# Mutations in a minibinder against a Vibrio leucine-rich repeat protein

The target was a leucine-rich repeat domain-containing protein from Vibrio.

Target sequence: MTNKVRTLTLSDVEFDSQSGEIVTYTSGYKNIIIPERLGGSPVNAIGSKAFCSKKITLLVMPDTLTTIGESAFSFNHLTTVIFPKSVCSIGEFAFSNNGLTSISLPQGLTKIYGAAFAMNDLTQLEIPNSVEHIGDFAFEGNRLKTLTLPNSVTFIDEGAFADNALESVVISESVTHIGNGAFVCNQLVNVVVPQSIVSLDEYAFDAGVKVTDG

Starting binder sequence: MKKYTLKPIFLGADDDYRWFMLRVYKKNGKFVRTFLMVVTKDDGGGYSVTLKSPKTDEEYTFTLKFSGDPDEIDDEVLEDLEEFISKILEEQ

All structures and binding changes reported here were predicted by computation, not observed in experiments.

Mutant 1 carried leucine in place of Tyr25 and valine in place of Thr34. On the binder's second strand, Tyr25 had packed against and hydrogen-bonded to target Glu158. On the third, Thr34 had touched target Met119 and hydrogen-bonded to Glu140. When it came to this pair, predicted binding got far worse, and the starting sequence remained the working design. The mutant could not be placed reliably on the target. Both mutations removed a hydroxyl that served a glutamate, a plausible cost that could not be divided between them.

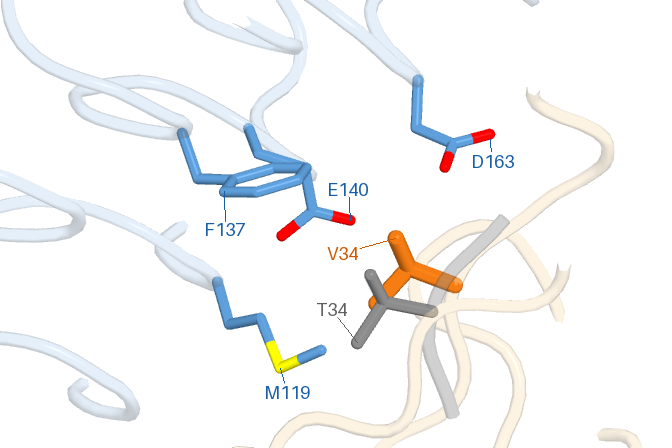
Valine (orange) in place of Thr34 (gray), with target Met119, Phe137, Glu140 and Asp163 in blue. In every panel, a dashed line is a polar contact in that particular model; the text goes by what most predictions agree on, which may be fewer bonds.

Mutant 2 had tyrosine in place of Trp19, a second-strand residue resting on target Phe75. Per the model, this probably did not alter affinity, and it was not adopted. Tyrosine met the same phenylalanine, suggesting that a smaller aromatic ring sufficed.

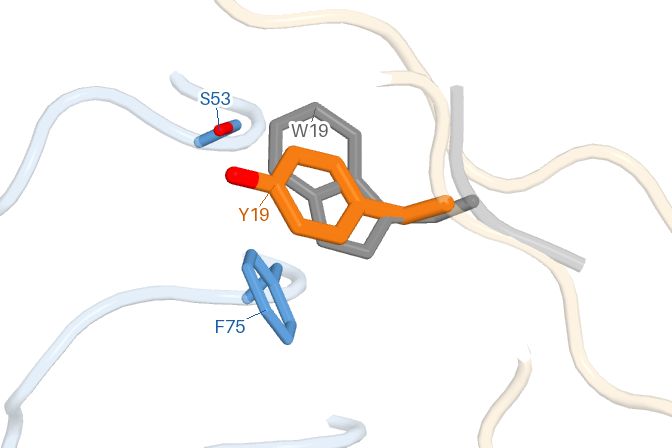
Tyrosine in place of Trp19, near target Ser53 and Phe75.

Mutant 3 had glycine in place of Arg23, which reached from the second strand to pack on target Phe137 and form a salt bridge with Glu140. As modeled, the mutation appeared to impair binding, so arginine stayed. Glycine made no lasting contact, and although binder Met21 now reached Phe137, binder Thr34 lost touch with Met119. The missing side chain probably explained the decline, though glycine can also destabilize a strand.

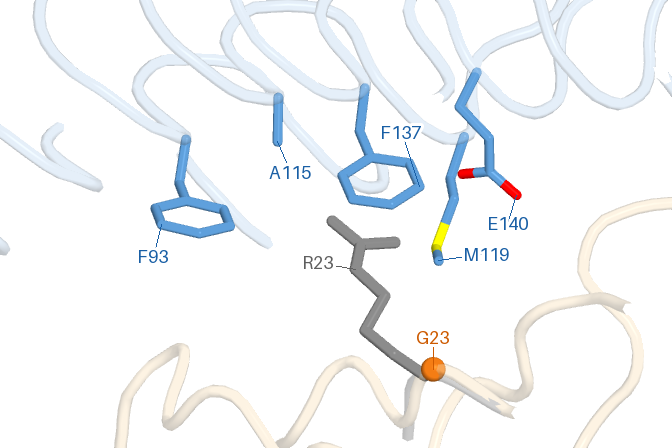
Glycine in place of Arg23, with target residues including Met119, Phe137 and Glu140.

Mutant 4 combined tryptophan in place of Leu36, on the third strand, with leucine in place of Lys55, in a loop. The original residues had touched target Phe75 and Asp163, respectively. Predicted binding stayed about where it was, and neither mutation was kept. Each replacement retained the same partner, so the larger ring apparently found nothing extra to grip, although opposing effects could have cancelled.

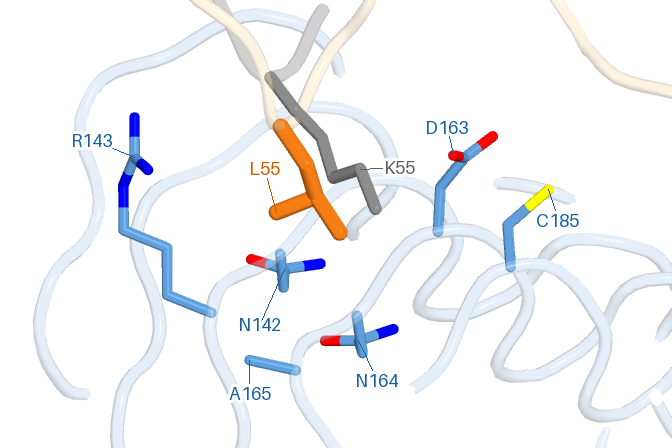
Leucine in place of Lys55, with target residues including Arg143, Asp163 and Cys185.

Mutant 5 had lysine in place of Tyr25, the partner of target Glu158, and tyrosine in place of Phe31. This loop phenylalanine had packed on target Phe137 and Val184 while its backbone hydrogen-bonded to Asn180. According to the model, the pair probably lowered affinity, and it was discarded. Lys25 formed a salt bridge with Glu158, while Tyr31 kept the old contacts and added a hydrogen bond to Glu140. These gains may not have repaid the lost ring at position 25 or the cost of stripping water from polar groups, but neither mutation was tested alone.

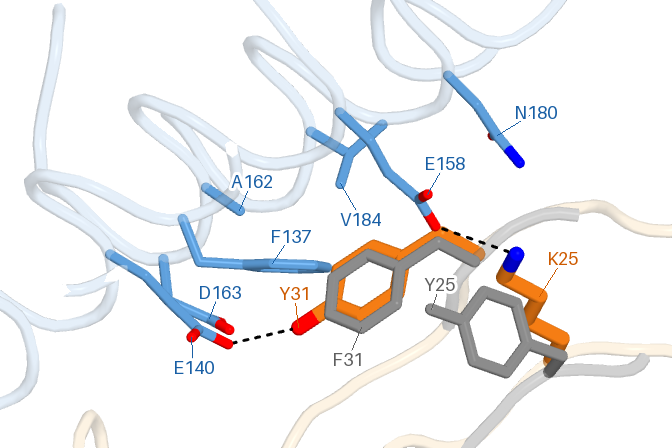
Tyrosine in place of Phe31 and lysine in place of Tyr25, with target residues including Phe137, Glu140, Glu158 and Val184.

Mutant 6 had glutamine in place of Met21, which lay on the second strand against target Phe93 and Met119. In the model this appeared to leave binding essentially unaffected, and methionine was retained. Glutamine touched only Phe93, and binder Arg23 moved its salt bridge from Glu140 to Asp136. Neither this contact with Met119 nor the arginine's particular acidic partner seemed essential.

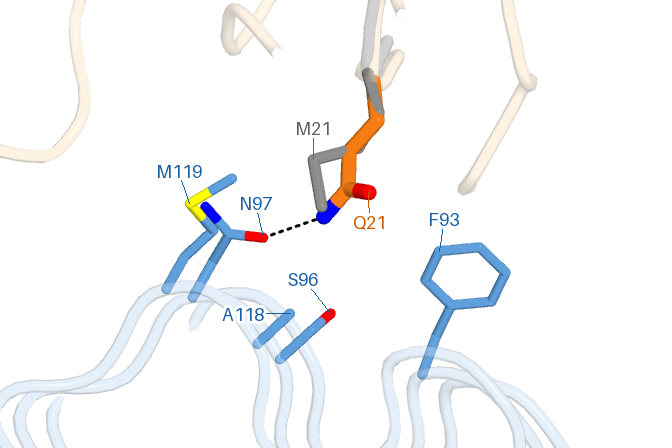
Glutamine in place of Met21, with target residues including Phe93, Asn97 and Met119.

Mutant 7 had asparagine in place of Arg23, the residue spanning target Phe137 and Glu140. Here predicted binding got worse, and the working design was unchanged. No dependable binding pose emerged. Taken with the glycine result, this suggested a need for arginine's length, its charge or both.

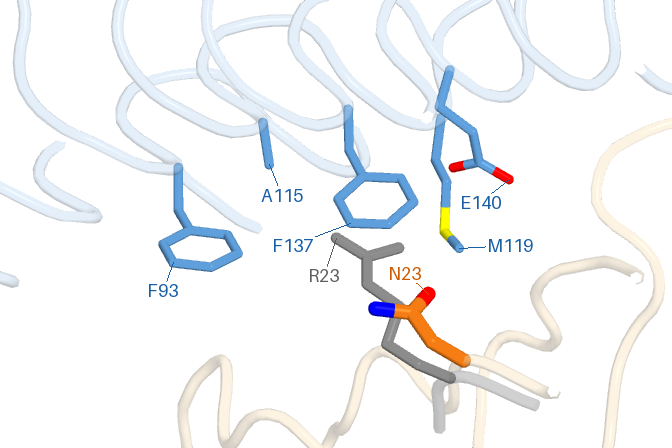
Asparagine in place of Arg23, with target residues including Met119, Phe137 and Glu140.

Mutant 8 had arginine in place of binder Ser53, a loop residue with no persistent target contact. Per the model, this probably boosted affinity, and the mutant became the working design. Arg53 formed a salt bridge with target Asp163. The long, positive side chain likely reached a carboxylate that serine could not, without sacrificing a contact of its own.

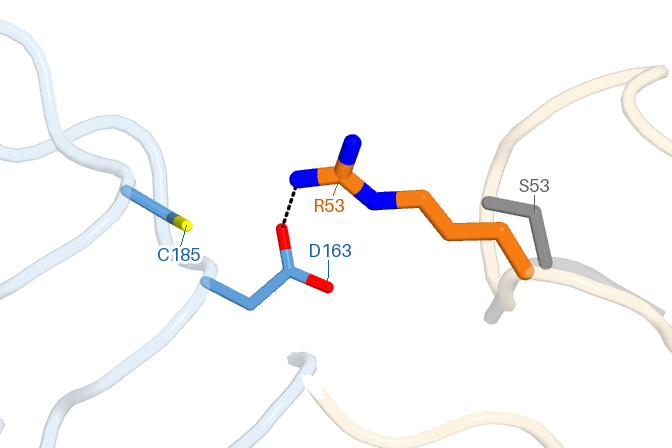
Arginine in place of binder Ser53, near target Asp163 and Cys185.

Mutant 9 had isoleucine in place of Leu11 and histidine in place of Lys55. Leu11, on the first strand, had packed on target Phe75 and Phe93. In the new working design, Lys55 had hydrogen-bonded to the target's Asn120 backbone and paired with Asp121, but lay close to the like-charged Arg143. The modeled pair appeared to enhance binding, and both were carried forward. Ile11 kept both phenylalanine contacts and added a backbone hydrogen bond to target Ser71. His55 hydrogen-bonded to Arg143 and the backbones of Asn120 and Gly141, and packed against Asp121 and Asn142. Elsewhere, binder Asp14 engaged target Ser53, and binder Phe31 reached Gly181. Relief of charge repulsion and a better-seated first strand were both plausible causes, and their shares were unresolved.

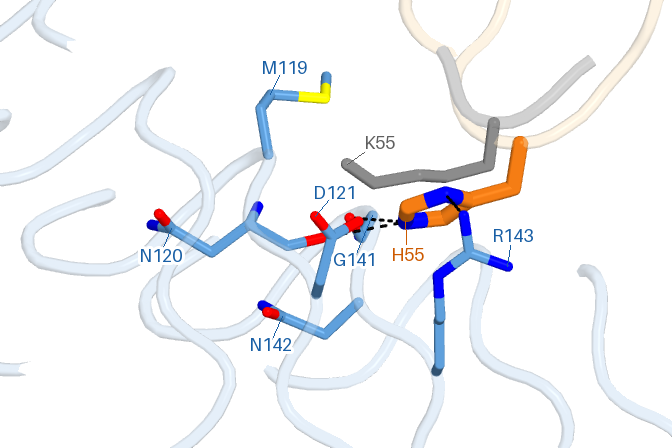
Histidine in place of Lys55, with target residues including Asn120, Asp121, Gly141 and Arg143.

Mutant 10 had serine in place of Thr34, which by then packed on target Met119 and Glu140 and hydrogen-bonded to the latter. With this mutation, predicted binding got better, and serine joined the working design. Ser34 kept only the hydrogen bond. The hydroxyl thus seemed to be the useful part, and threonine's methyl group may have crowded the site.

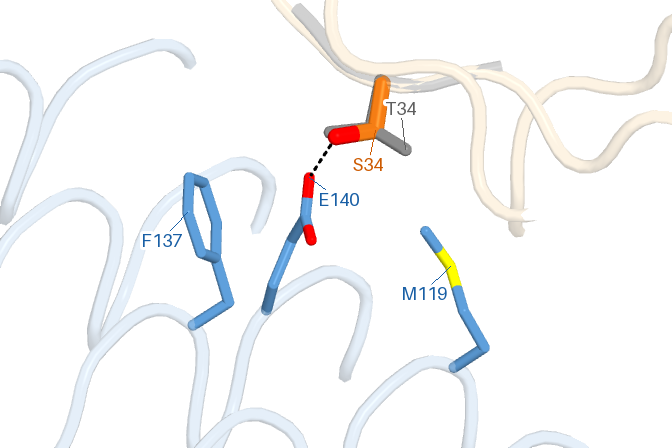
Serine in place of Thr34, near target Met119, Phe137 and Glu140.

Mutant 11 had isoleucine in place of both Trp19, which rested on target Phe75, and Ser34, the hydrogen-bond donor to Glu140. The model indicated that affinity probably fell sharply, and the pair was dropped. Ile19 still touched Phe75, while Ile34 pressed on Met119, Phe137 and Glu140 with no hydrogen bond. Binder Ile11 lost Phe75, and binder Asp14 lost target Ser53. Covering a carboxylate with hydrocarbon was a likely penalty, as in mutant 1, but the missing ring at position 19 may also have contributed.

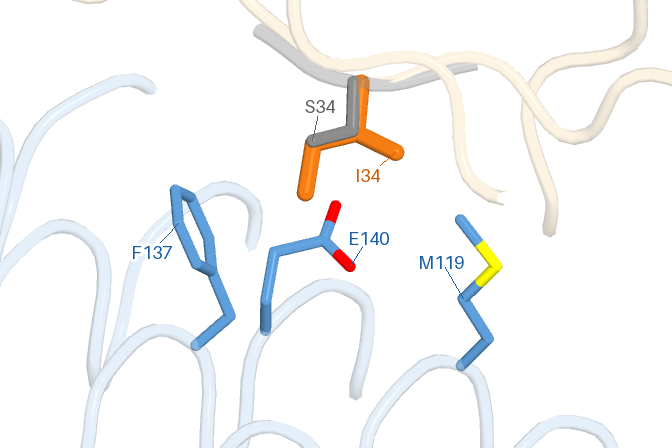
Isoleucine in place of Ser34, near target Met119, Phe137 and Glu140.

Mutant 12 had phenylalanine in place of Trp19, again opposite target Phe75. What was modeled appeared to bind about as well as the working design, which kept its tryptophan. Phe19 packed on Phe75 and also touched target Ser53. As with tyrosine, the choice of aromatic ring seemed to matter little.

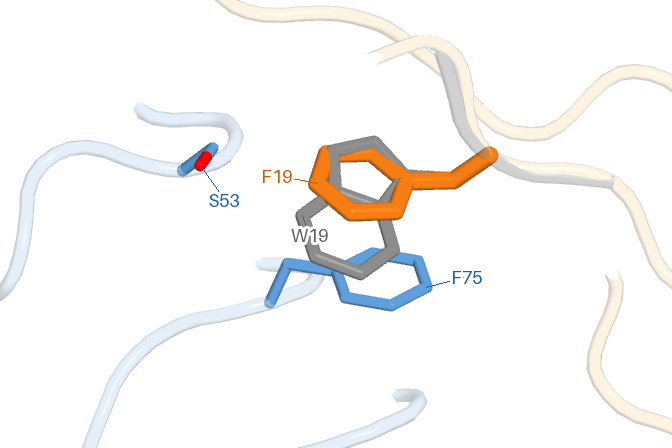
Phenylalanine in place of Trp19, near target Ser53 and Phe75.

Mutant 13 had valine in place of Ile9, a first-strand residue lying against target Phe93. Predicted binding held roughly steady, and the mutation was not taken up. Valine preserved the contact, so isoleucine's extra carbon was apparently dispensable.

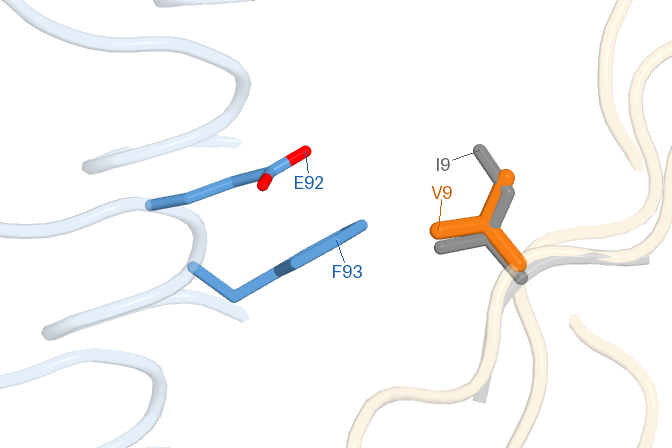
Valine in place of Ile9, near target Glu92 and Phe93.

Mutant 14 had methionine in place of Ile11, which packed on target Phe75 and Phe93 and bonded to Ser71 through its backbone. Per the model, this probably reduced affinity, so isoleucine stayed. Methionine touched both rings, but the Ser71 bond disappeared, as did the contacts of binder Phe10 with target Lys49 and binder Asp14 with target Ser53. The flexible side chain may have held this stretch less precisely against the target.

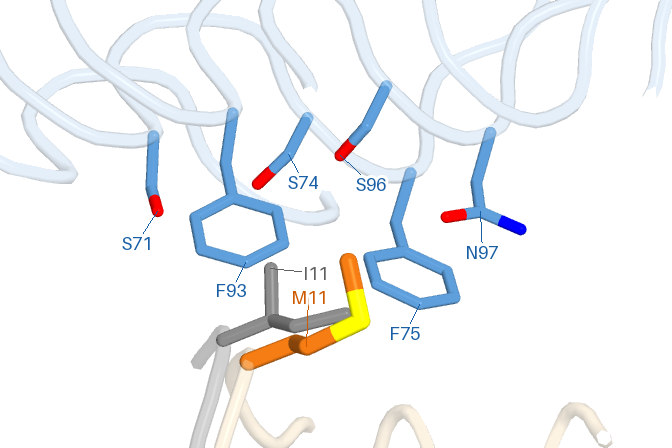
Methionine in place of Ile11, with target residues including Ser71, Phe75 and Phe93.

Mutant 15 had lysine in place of Phe31, which covered target Phe137, Gly181 and Val184, and glutamine in place of Ser86, a helix residue with no regular target contact. The modeled pair appeared to impair binding severely and was set aside. Lys31 kept the backbone bond to Asn180 and gained a salt bridge with Glu140 and contact with Gly159, but lost Val184. Gln86 did not engage the target either. Replacing a ring with a charge on a largely nonpolar patch was the likelier cause, although it was not isolated.

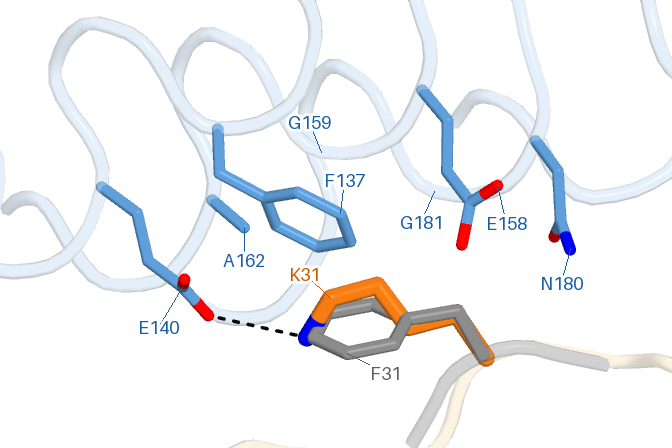
Lysine in place of Phe31, with target residues including Phe137, Glu140, Asn180 and Gly181.

Mutant 16 had threonine in place of Ile11, the residue against target Phe75 and Phe93, and aspartate in place of Asn28, a loop residue hydrogen-bonded to target Tyr203. For this pair, predicted binding got worse, and neither was kept. Asp28 preserved its bond. Thr11 touched both rings but lost the bond to Ser71, while binder Phe10 left target Lys49 and binder Asp14 no longer packed on target Ser53. The resemblance to mutant 14 pointed to position 11, where branching alone may have been insufficient, though the new charge at 28 could not be excluded.

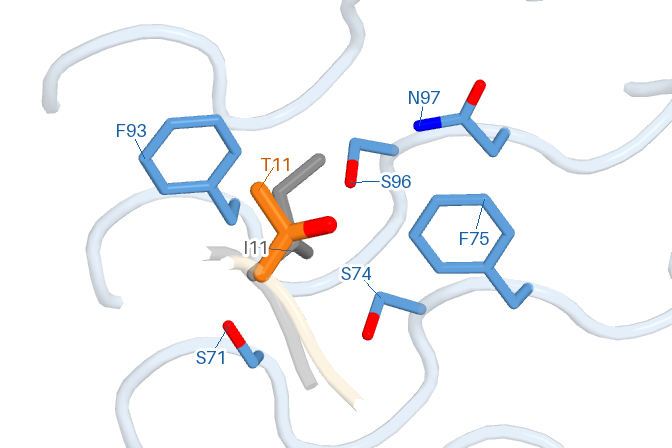
Threonine in place of Ile11, with target residues including Ser71, Phe75 and Phe93.

The best design was mutant 10, with isoleucine in place of Leu11, serine in place of Thr34, arginine in place of Ser53 and histidine in place of Lys55. It was predicted to bind far better than the starting design, through a confidently modeled interface.

Final binder sequence: MKKYTLKPIFIGADDDYRWFMLRVYKKNGKFVRSFLMVVTKDDGGGYSVTLKRPHTDEEYTFTLKFSGDPDEIDDEVLEDLEEFISKILEEQ

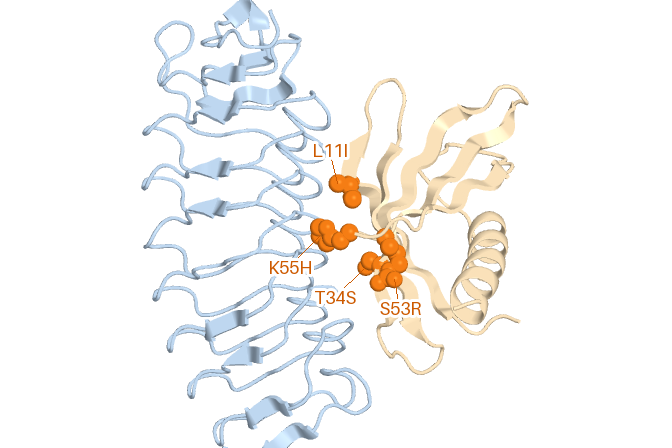
The final complex, with the target in pale blue, the binder in pale orange and the side chains that differ from the start as orange spheres.

Overall, the predictions favored nonpolar cover for the aromatic residues in the target's loops. Binder positions 9, 11, 19, 21 and 36 covered Phe75 and Phe93. Most tolerated some change, including any aromatic ring tried at 19, but position 11 did best with isoleucine. Around target Phe137, the favored residues were a long arginine at 23 and phenylalanine at 31, with the evidence for the latter coming only from double mutants.

For the target's polar groups, the predictions favored a small hydroxyl at binder position 34 for Glu140, arginine at 53 for Asp163 and, less certainly, tyrosine at 25 for Glu158 and histidine at 55 beside Asp121 and Arg143. They argued against shortening Arg23, putting methionine at 11, or facing the glutamates with aliphatic side chains. New salt bridges looked useful from a previously idle position, but not at the expense of an aromatic ring already packed on the target.